Client: One residue stands out at this site: a glutamate in a strand of the target, with nonpolar residues close by. The target is a bacterial semialdehyde dehydrogenase dimerisation domain-containing protein, and the binder is a 65-residue minibinder. Here are the two chains.

Target sequence: MMDELEEQTEAIAAGKKPTVAATSHQLAYNVIPGGWKPDADGYNEEEMKLVHETRKILHDPNLPIAATCVRVPVPIGHSESVLIETEKKISVGEARLVLGEAPGVMVEDDPYAKIYPTPLHVAGRDEVYVGRIRDDISSDRGLMLWMVSDNLRKGAALNAVQIAEHALDMGVL

Starting binder: SRRLRAARRVAAAVVRHVQALRAALERVRGDGDPSAAIFLVPFRVDGENGDPDDRVDVRLRVVVV

In silico complex, binder last:
Amino acid sequence: MMDELEEQTEAIAAGKKPTVAATSHQLAYNVIPGGWKPDADGYNEEEMKLVHETRKILHDPNLPIAATCVRVPVPIGHSESVLIETEKKISVGEARLVLGEAPGVMVEDDPYAKIYPTPLHVAGRDEVYVGRIRDDISSDRGLMLWMVSDNLRKGAALNAVQIAEHALDMGVL
Amino acid sequence: SRRLRAARRVAAAVVRHVQALRAALERVRGDGDPSAAIFLVPFRVDGENGDPDDRVDVRLRVVVV
Repeated sequence: MMDELEEQTEAIAAGKKPTVAATSHQLAYNVIPGGWKPDADGYNEEEMKLVHETRKILHDPNLPIAATCVRVPVPIGHSESVLIETEKKISVGEARLVLGEAPGVMVEDDPYAKIYPTPLHVAGRDEVYVGRIRDDISSDRGLMLWMVSDNLRKGAALNAVQIAEHALDMGVL
Repeated sequence: SRRLRAARRVAAAVVRHVQALRAALERVRGDGDPSAAIFLVPFRVDGENGDPDDRVDVRLRVVVV
């Protein structure tokens, strides 16, 4: 897949027709919402693997979860757009306070000063960085934020989970 | 306050779930397989000492890129 993406990118830059061999669609400059074997419920094997892996990591075999997998021309993912909806509204002020206190979490959030986390900024760091904390304008109970952590440090996501679990065990959270 | 303590429990649970979703994507996609995932994860955060009036239902939507 990555070799095909690189070849397509080079061909397009040179004004040539890209080759599509590993998938049924050109990946360069495209978004492909499939390419894995589908099942009878309309999901695919990759989406079901994600469901199973998430349940294992969280030690919750009954976690309600659904996923949509998409092939994107982005070699390494580093970022998450997160929408949180709760029965009782959590304010931006409350969210900033509790995230700023959370072990392994750093808040970088002043978009008027162009302060928000990016993969380049957080490279080599262990913490999860959070910014763009704001209300969901489509709901009276929603909160939106952006999270970034370093993909190059395998296990960074597990470290954040281990830190949170440790703090809960000690009664900090 | 009780309200702030509930917010802390939600924040911890959200971080834990988001990082698990990211870790799951890392484990499932092969080396050099460029994919993103969009998740819908409804879950519940238990109340202090099992108090059913202090529990929080959460609907989480995450796009990992």

That glutamate is Glu80 of the target. What meets it, and how far can I trust the answer?

Consultant: In the modelled complex, four binder residues reach Glu80: Val18 and Arg22 from the long helix, Val62 and Val64 from the second strand. Arg22 forms a salt bridge with it. The rest of the helix runs along target helices, while the binder's two strands pair with target strands through backbone hydrogen bonds. Structures and binding changes alike are computed here; nobody has measured them. The starting design is the first reference, and a mutation joins the reference only if it is predicted to improve it.

Client: The first step is L4M + A36Y + R61L. Binder Leu4, early in the helix, packs against target Glu94, Leu97 and Val98. Ala36, in the first strand, shares backbone hydrogen bonds with Val70 and packs against Val72. Arg61, in the second strand, does the same kind of pairing with Leu83 and packs on it. Does the trio raise, lower or preserve predicted binding?

Consultant: It lowers it, by a large predicted margin, so the starting design remains the reference. The model gives no dependable placement for the three new side chains, so their contacts can't be read. Tyrosine is much bulkier than alanine and may crowd the strand pairing, but the three mutations come together and none can be singled out.

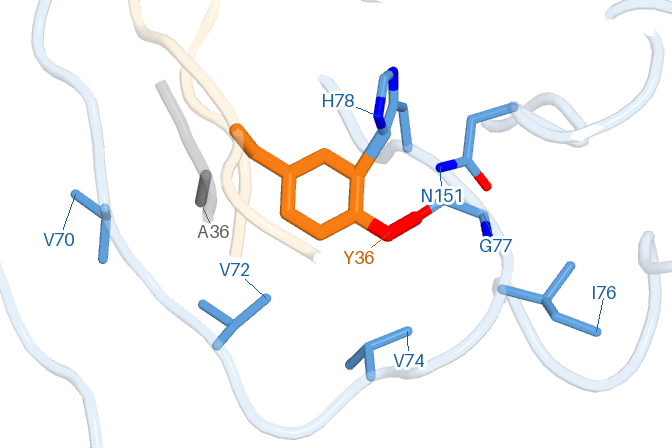
Close-up of A36Y near target residues Val70, Val72, Val74 and Ile76, with the old side chain in gray, the new one in orange and the target's residues in blue. Each close-up shows one of several predicted models, with close polar atoms joined by dashes; the text counts only contacts that most of the models share.

Client: Next is V18E, mid-helix. Val18 packs against the target's Glu80, Val82 and Met147. If the reference acquires this mutation, which way would binding be expected to move?

Consultant: Downward, most likely, and a long way. The reference is unchanged. Glu18 has no reliable modelled position, so there are no new contacts to describe. The probable reason is charge: a second glutamate beside Glu80 invites repulsion.

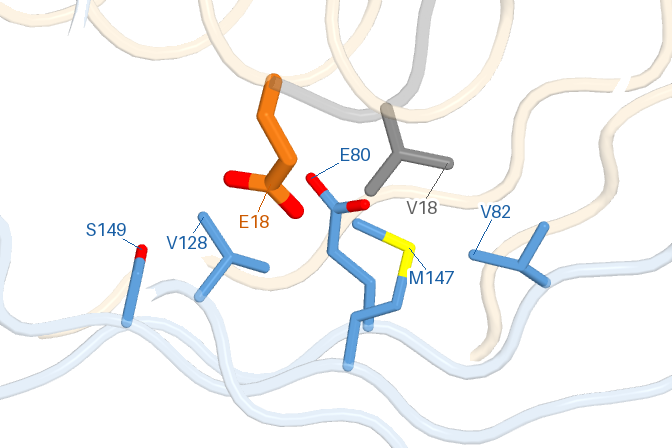
Close-up of V18E with target residues Glu80, Val82, Val128, Met147 and Ser149 drawn.

Client: Then R22E, one helical turn further along. Arg22 makes the salt bridge with Glu80, and it also hydrogen-bonds to and packs on Ser149 and Asn151 of the target. With glutamate there, is the binder predicted to attach better than before?

Consultant: No, it is predicted to attach less well, and the reference keeps Arg22. Where the new side chain would sit is uncertain. The swap turns an attraction to Glu80 into a likely repulsion, which fits the decline.

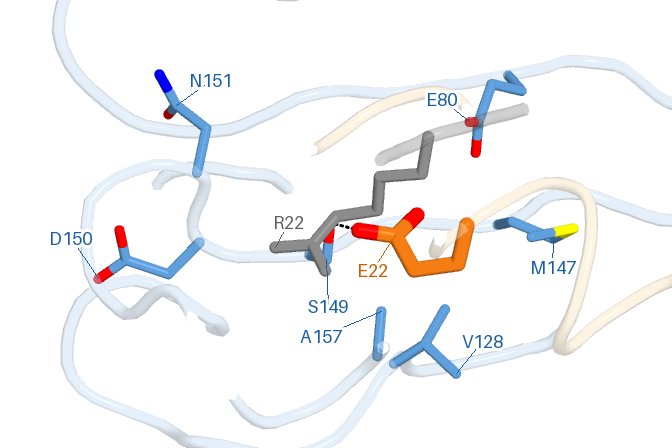
Close-up of R22E with target residues Glu80, Met147, Ser149 and Asn151 among those drawn.

Client: Now V28F, near the end of the helix. Val28 packs among the target's Glu46, Lys49, Leu50 and Glu53. Does phenylalanine raise, lower or preserve the computed binding?

Consultant: It lowers it, and the predicted drop is large. Val28 stays in the reference. The model can't place Phe28 with any assurance. Phenylalanine is nonpolar too, so size is the likelier problem: the larger side chain may not fit where valine does.

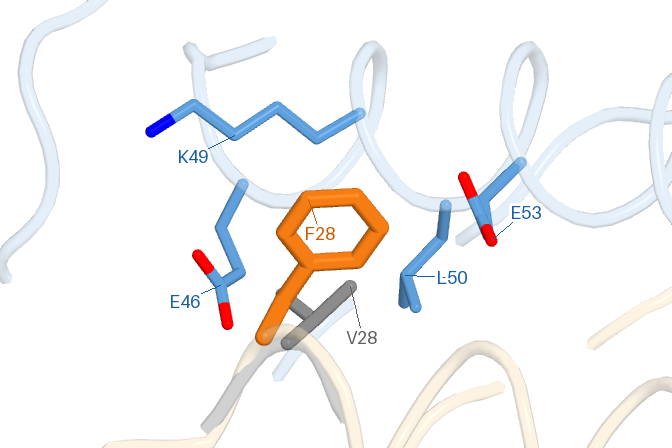
Close-up of V28F with target residues Glu46, Lys49, Leu50 and Glu53 drawn.

Client: The following step returns to the start of the helix with L4E alone. Leu4 still lies against Glu94, Leu97 and Val98. In which direction should predicted binding go?

Consultant: Downward, most likely, and far. The reference keeps Leu4. No trustworthy position emerges for Glu4, but the chemistry is unfavorable on its face: a negative charge would replace a nonpolar side chain next to a target glutamate and two nonpolar residues.

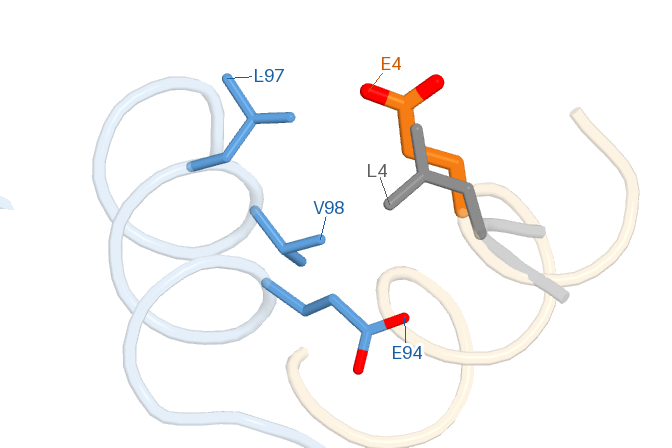
Close-up of L4E with target residues Glu94, Leu97 and Val98 drawn.

Client: H17N comes next. His17, in the middle of the helix, packs on the target's Leu58. Would the binder be expected to hold the target better with asparagine?

Consultant: No, less well, according to the prediction, so His17 stays. The pose around Asn17 is too uncertain to list contacts. Asparagine is smaller and lacks the aromatic ring, so it probably covers Leu58 less well.

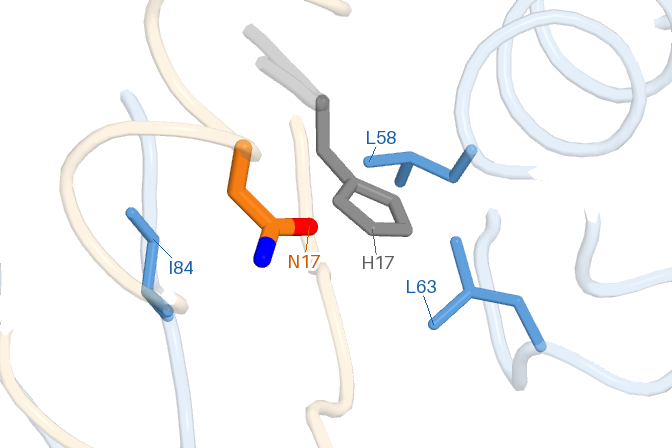
Close-up of H17N with target residues Leu58, Leu63 and Ile84 drawn.

Client: Another group: R27N + L60F + R61W. Arg27, late in the helix, forms a salt bridge with the target's Glu53 and packs on Ile57. Leu60, in the second strand, lies only loosely near Val82, Leu83 and Ile84. Arg61 has its backbone pairing with Leu83 and packs there. Does the group raise, lower or preserve predicted binding?

Consultant: It lowers it, with a large predicted loss, and none of the three is kept. The new side chains have no settled positions in the model. Losing the positive charge opposite Glu53 could contribute, though this step can't separate that from the two aromatic substitutions in the strand.

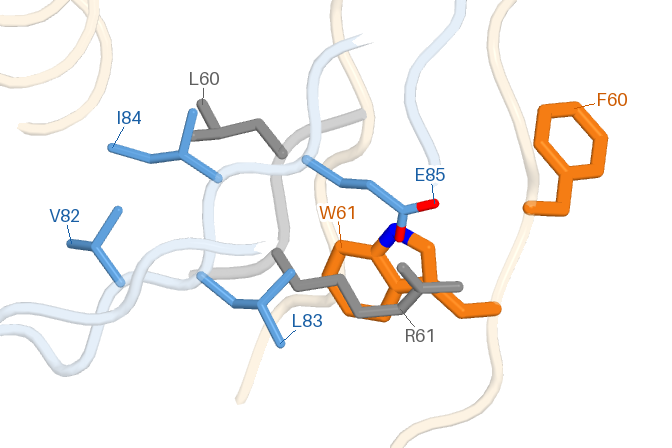
Close-up of R61W and L60F, with the variant laid onto the earlier design's pose and target residues Val82, Leu83, Ile84 and Glu85 drawn.

Client: R29G is next, at the end of the helix. Arg29 has only slight contact with the target's Glu46, Gly77 and Asn151. Suppose the reference acquires glycine here: which way does modelled binding move?

Consultant: Downward, most likely, so Arg29 is retained. This time the contacts can be read. Gly29 keeps only a faint contact with Glu46. Nearby, binder Asp33 now packs on target Met1, while Ser35 no longer packs on Trp36. Glycine has no side chain to cover the surface, which may be enough to explain the decline.

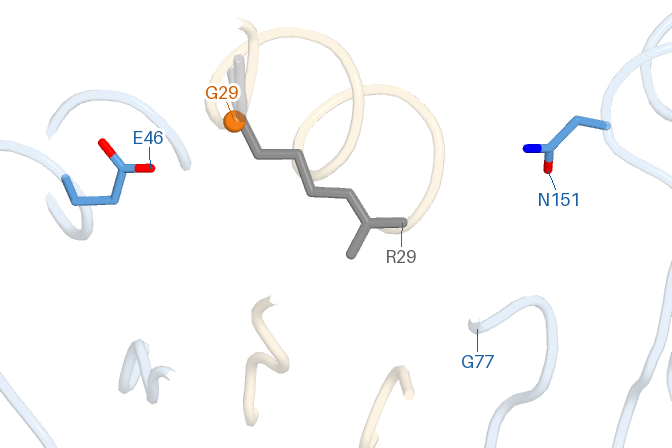
Close-up of R29G with target residues Glu46, Gly77 and Asn151 drawn.

Client: On to the first strand and F39I. Phe39 packs on the target's Leu50, Ile65 and Ala67. Is the binder predicted to attach better with isoleucine?

Consultant: No, it is predicted to attach less well, and Phe39 stays in the reference. The position of Ile39 is not resolved convincingly. Isoleucine is nonpolar but smaller than phenylalanine, so it probably fills less of the space between those three residues.

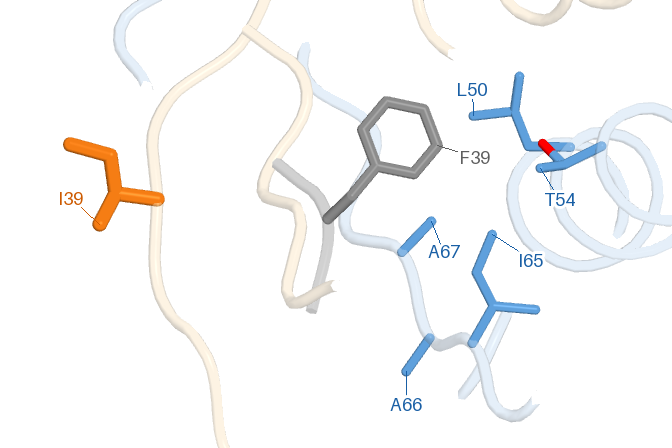
Close-up of F39I, with the variant laid onto the earlier design's pose and target residues Leu50, Ile65 and Ala67 among those drawn.

Client: Back to Glu80 with V62K. Val62, in the second strand, packs on that glutamate and on Val82. Lysine brings a positive charge. Does it raise, lower or preserve the expected binding?

Consultant: It lowers it in the prediction, and Val62 is kept. The model shows no clear position for Lys62, so a salt bridge with Glu80 can't be claimed. Opposite charge alone evidently doesn't rescue the swap; placing a charged side chain beside nonpolar Val82 may cost more than it returns.

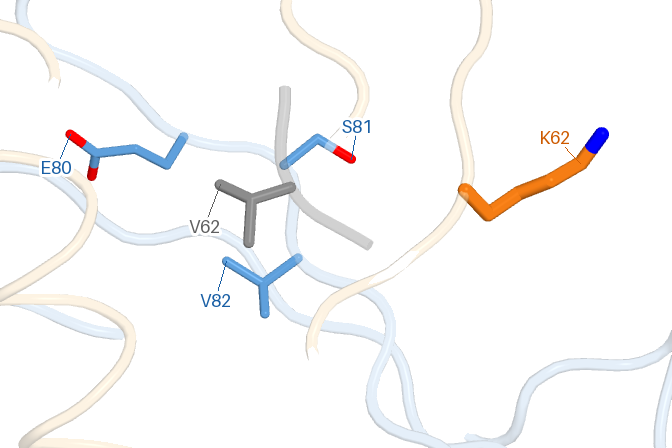
Close-up of V62K, with the variant laid onto the earlier design's pose and target residues Glu80, Ser81 and Val82 drawn.

Client: The next step is L40F, beside Phe39 in the first strand. Leu40 pairs with the target's Ala66 through backbone hydrogen bonds, and its side chain has no listed contact. Where would binding head if the reference acquires phenylalanine?

Consultant: Upward, most likely, by a plain margin. L40F joins the reference. The contacts don't explain why. The backbone pairing with Ala66 is unchanged, and two contacts elsewhere disappear: Asp33's salt bridge with target Arg71 and Ser35's packing on Trp36. The gain is a prediction without a visible cause at the interface.

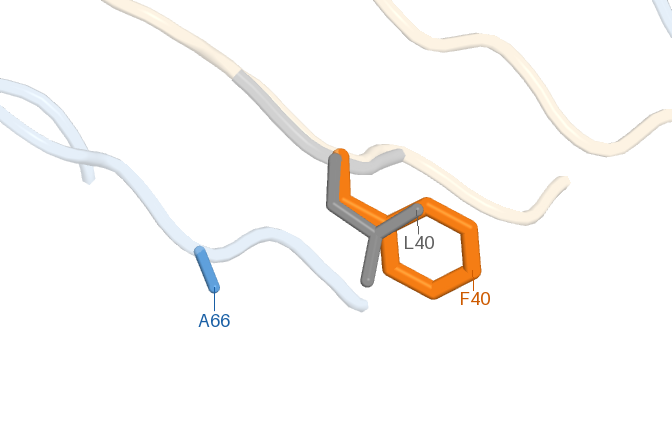
Close-up of L40F with target residue Ala66 drawn.

Client: With Phe40 in place, R29M revisits the end of the helix. Arg29 now lies loosely near the target's Glu46, Pro75, Ile76 and Gly77. Does methionine make the binder attach better, as far as the model can tell?

Consultant: Yes, it is predicted to attach better, again by a plain margin, and R29M joins the reference. Met29 packs against Trp36, Glu46, Cys69 and Ile76. Binder Leu25 also gains packing on Ile76, and Pro34 on Leu27. A long nonpolar side chain probably suits this largely nonpolar patch better than a charged one.

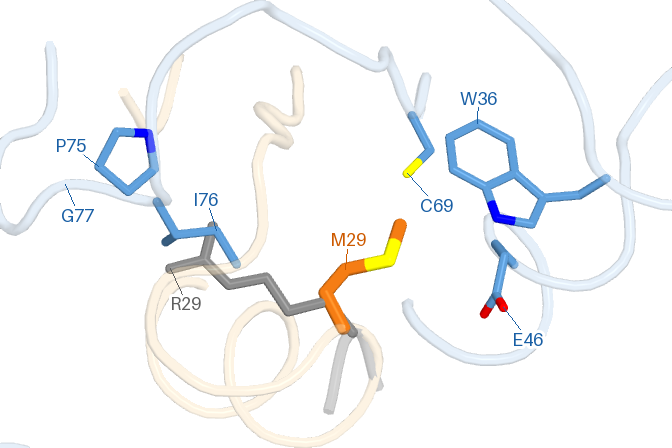
Close-up of R29M with target residues Trp36, Glu46, Cys69 and Ile76 among those drawn.

Client: Next, R22S on its own. In the current reference, Arg22 keeps its salt bridge with Glu80, packs on His78 and hydrogen-bonds to Ser149. Does serine raise, lower or preserve predicted binding?

Consultant: It lowers it, by a large predicted margin, so Arg22 stays. Ser22 isn't idle: it hydrogen-bonds to the target's His78, Glu80 and Lys154 and packs on Lys154. Around it, Leu25 and Met29 lose their packing on Ile76, and Pro34 loses Leu27, though Leu25 and Val64 pick up His78. Serine is uncharged, so the likeliest loss is the salt bridge with Glu80.

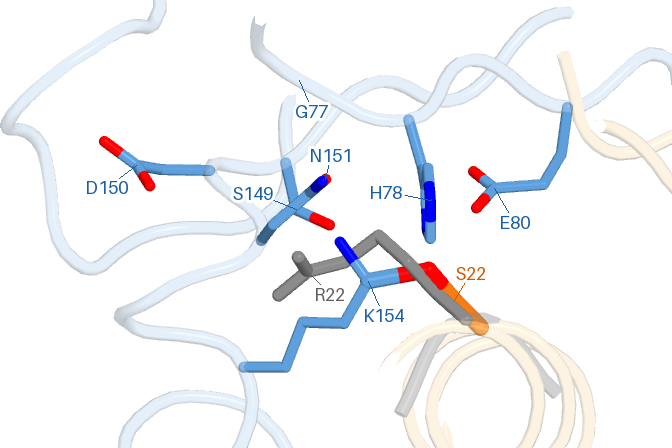
Close-up of R22S on its own, with target residues His78, Glu80, Ser149 and Lys154 among those drawn.

Client: The same serine now appears with two partners: A7L + R22S + P42R. Ala7, in the first part of the helix, packs on the target's Val98. Arg22 has the contacts just described. Pro42, at the end of the first strand, packs on Pro64. If the reference acquires all three, which way is binding expected to go?

Consultant: Upward, most likely, and by a large margin. All three join the reference. Leu7 packs on Ile90, Glu94 and Val98. Ser22 hydrogen-bonds to Glu80 and Lys154. Arg42 still packs on Pro64 and adds backbone hydrogen bonds with it. Val10 gives up its packing on Ile90, and Asp57 its backbone pairing with Glu87. Since R22S alone is predicted to hurt, the benefit must depend on its company. Leu7's larger nonpolar surface may help, but no step separates it from P42R.

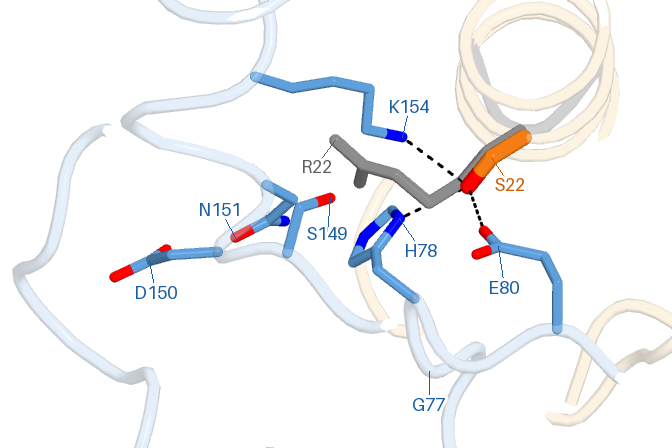
Close-up of R22S as part of the trio, with target residues His78, Glu80, Ser149 and Lys154 among those drawn.

Client: Now R61A by itself. Arg61 has its backbone pairing with the target's Leu83, packs on that residue, and forms a salt bridge with Glu85. Is the binder predicted to attach better with alanine?

Consultant: No, about as before, and the reference keeps Arg61. Ala61 retains both the backbone pairing and the packing on Leu83. The salt bridge is gone, and binder Asp57 now sits near Glu87, a like charge. The arginine side chain probably adds little here beyond what the backbone already provides.

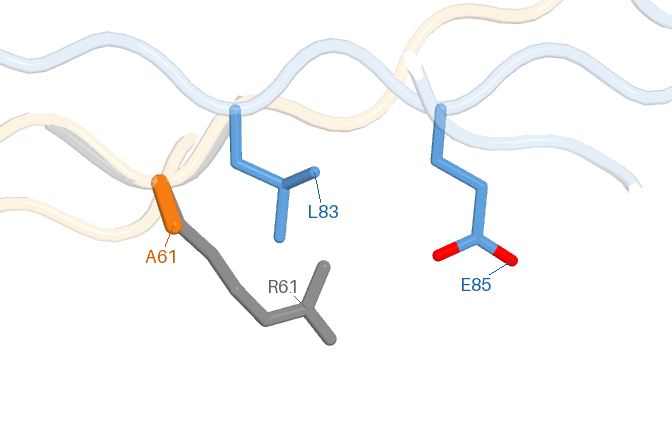
Close-up of R61A with target residues Leu83 and Glu85 drawn.

Client: The next step is F39K + F40Y + D57E. Phe39 packs on Leu50, Ile65 and Ala67; Phe40 has its backbone pairing with Ala66; Asp57, in the second strand, is loosely near Glu85, Thr86 and Glu87. Does the set raise, lower or preserve modelled binding?

Consultant: It lowers it, with a large predicted drop, and the reference is unchanged. None of the new side chains has a dependable position. A lysine charge among Leu50, Ile65 and Ala67 is a plausible culprit, but the step doesn't isolate it.

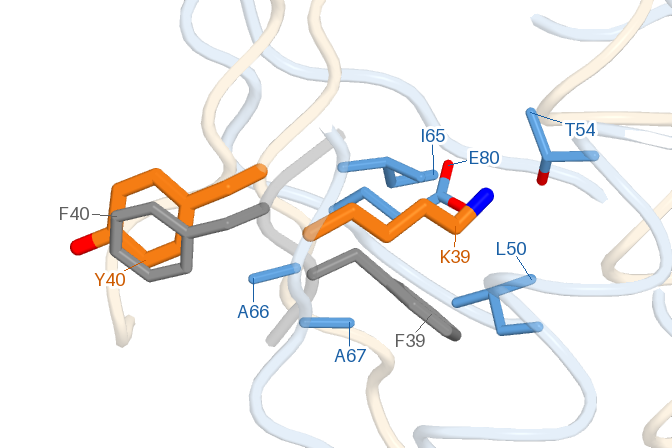
Close-up of F39K and F40Y with target residues Leu50, Ile65, Ala66 and Ala67 among those drawn.

Client: And R16T, mid-helix. Arg16 packs on the target's Leu58, Leu158 and Gln162. Which direction would predicted binding take with threonine?

Consultant: Probably nowhere; it stays flat, and Arg16 is kept. Thr16 has only a slight contact with Leu58, and Glu26 loses its hydrogen bond to Asn151. The shorter side chain reaches less of the target, yet the prediction hardly responds, so Arg16's packing probably contributes little.

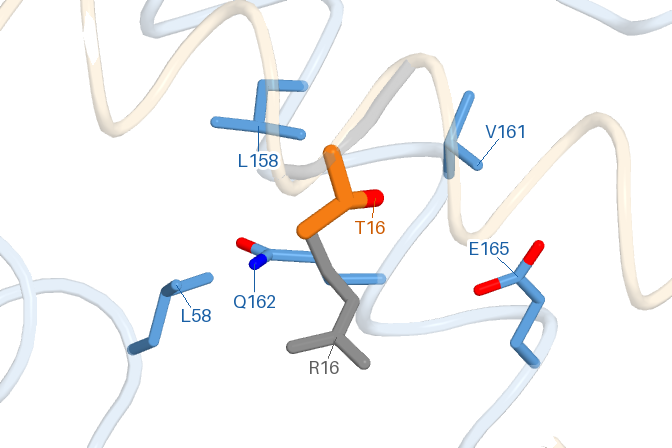
Close-up of R16T with target residues Leu58, Leu158 and Gln162 among those drawn.

Client: Which design stands as the overall best?

Consultant: The reference after the trio, which carries A7L, R22S, R29M, L40F and P42R. It is predicted to bind far better than the starting design, and its modelled interface is confident.

Final design: SRRLRALRRVAAAVVRHVQALSAALERVMGDGDPSAAIFFVRFRVDGENGDPDDRVDVRLRVVVV

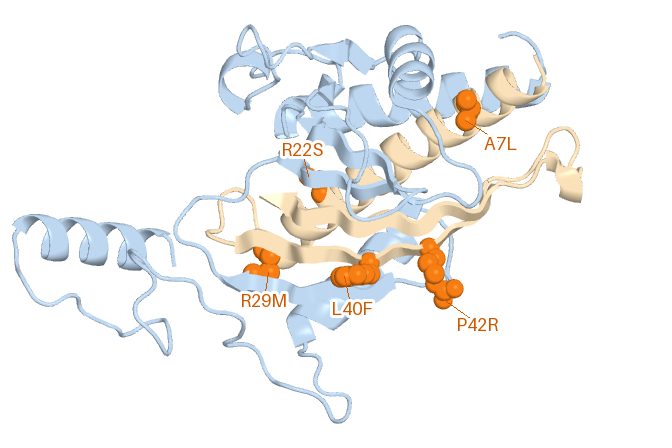
The whole final complex, with the target in pale blue, the binder in pale orange and the side chains that differ from the start shown as orange spheres.

Client: So what does this target want from a binder?

Consultant: The predictions favor a helix with a nonpolar face and two strands that keep their backbone pairing. Along the helix, Leu4 and Val18 belong against nonpolar target residues, and glutamate at either position is strongly disfavored, with Glu94 and Glu80 close by. Val28 suits its place, where phenylalanine appears too large. His17 is preferred to asparagine over Leu58. At position 29, methionine is favored over arginine, and arginine over glycine.

In the strands, Phe39 is the side chain to protect: isoleucine does worse, and lysine fails in a group. Position 40 favors phenylalanine over leucine, for reasons the contacts don't show. Val62 is preferred to lysine even though Glu80 is near. Positions 16 and 61 look more tolerant, since R16T and R61A each leave predicted binding about level.

Position 22 calls for the most care. Arginine is favored over glutamate, and over serine when serine comes alone; serine pays off only alongside Leu7 and Arg42, and how those two share the credit is unknown. The main things to avoid are negative charge facing the target's glutamates, and polar or charged replacements where the binder covers nonpolar residues. Whether any of these designs truly binds remains to be tested.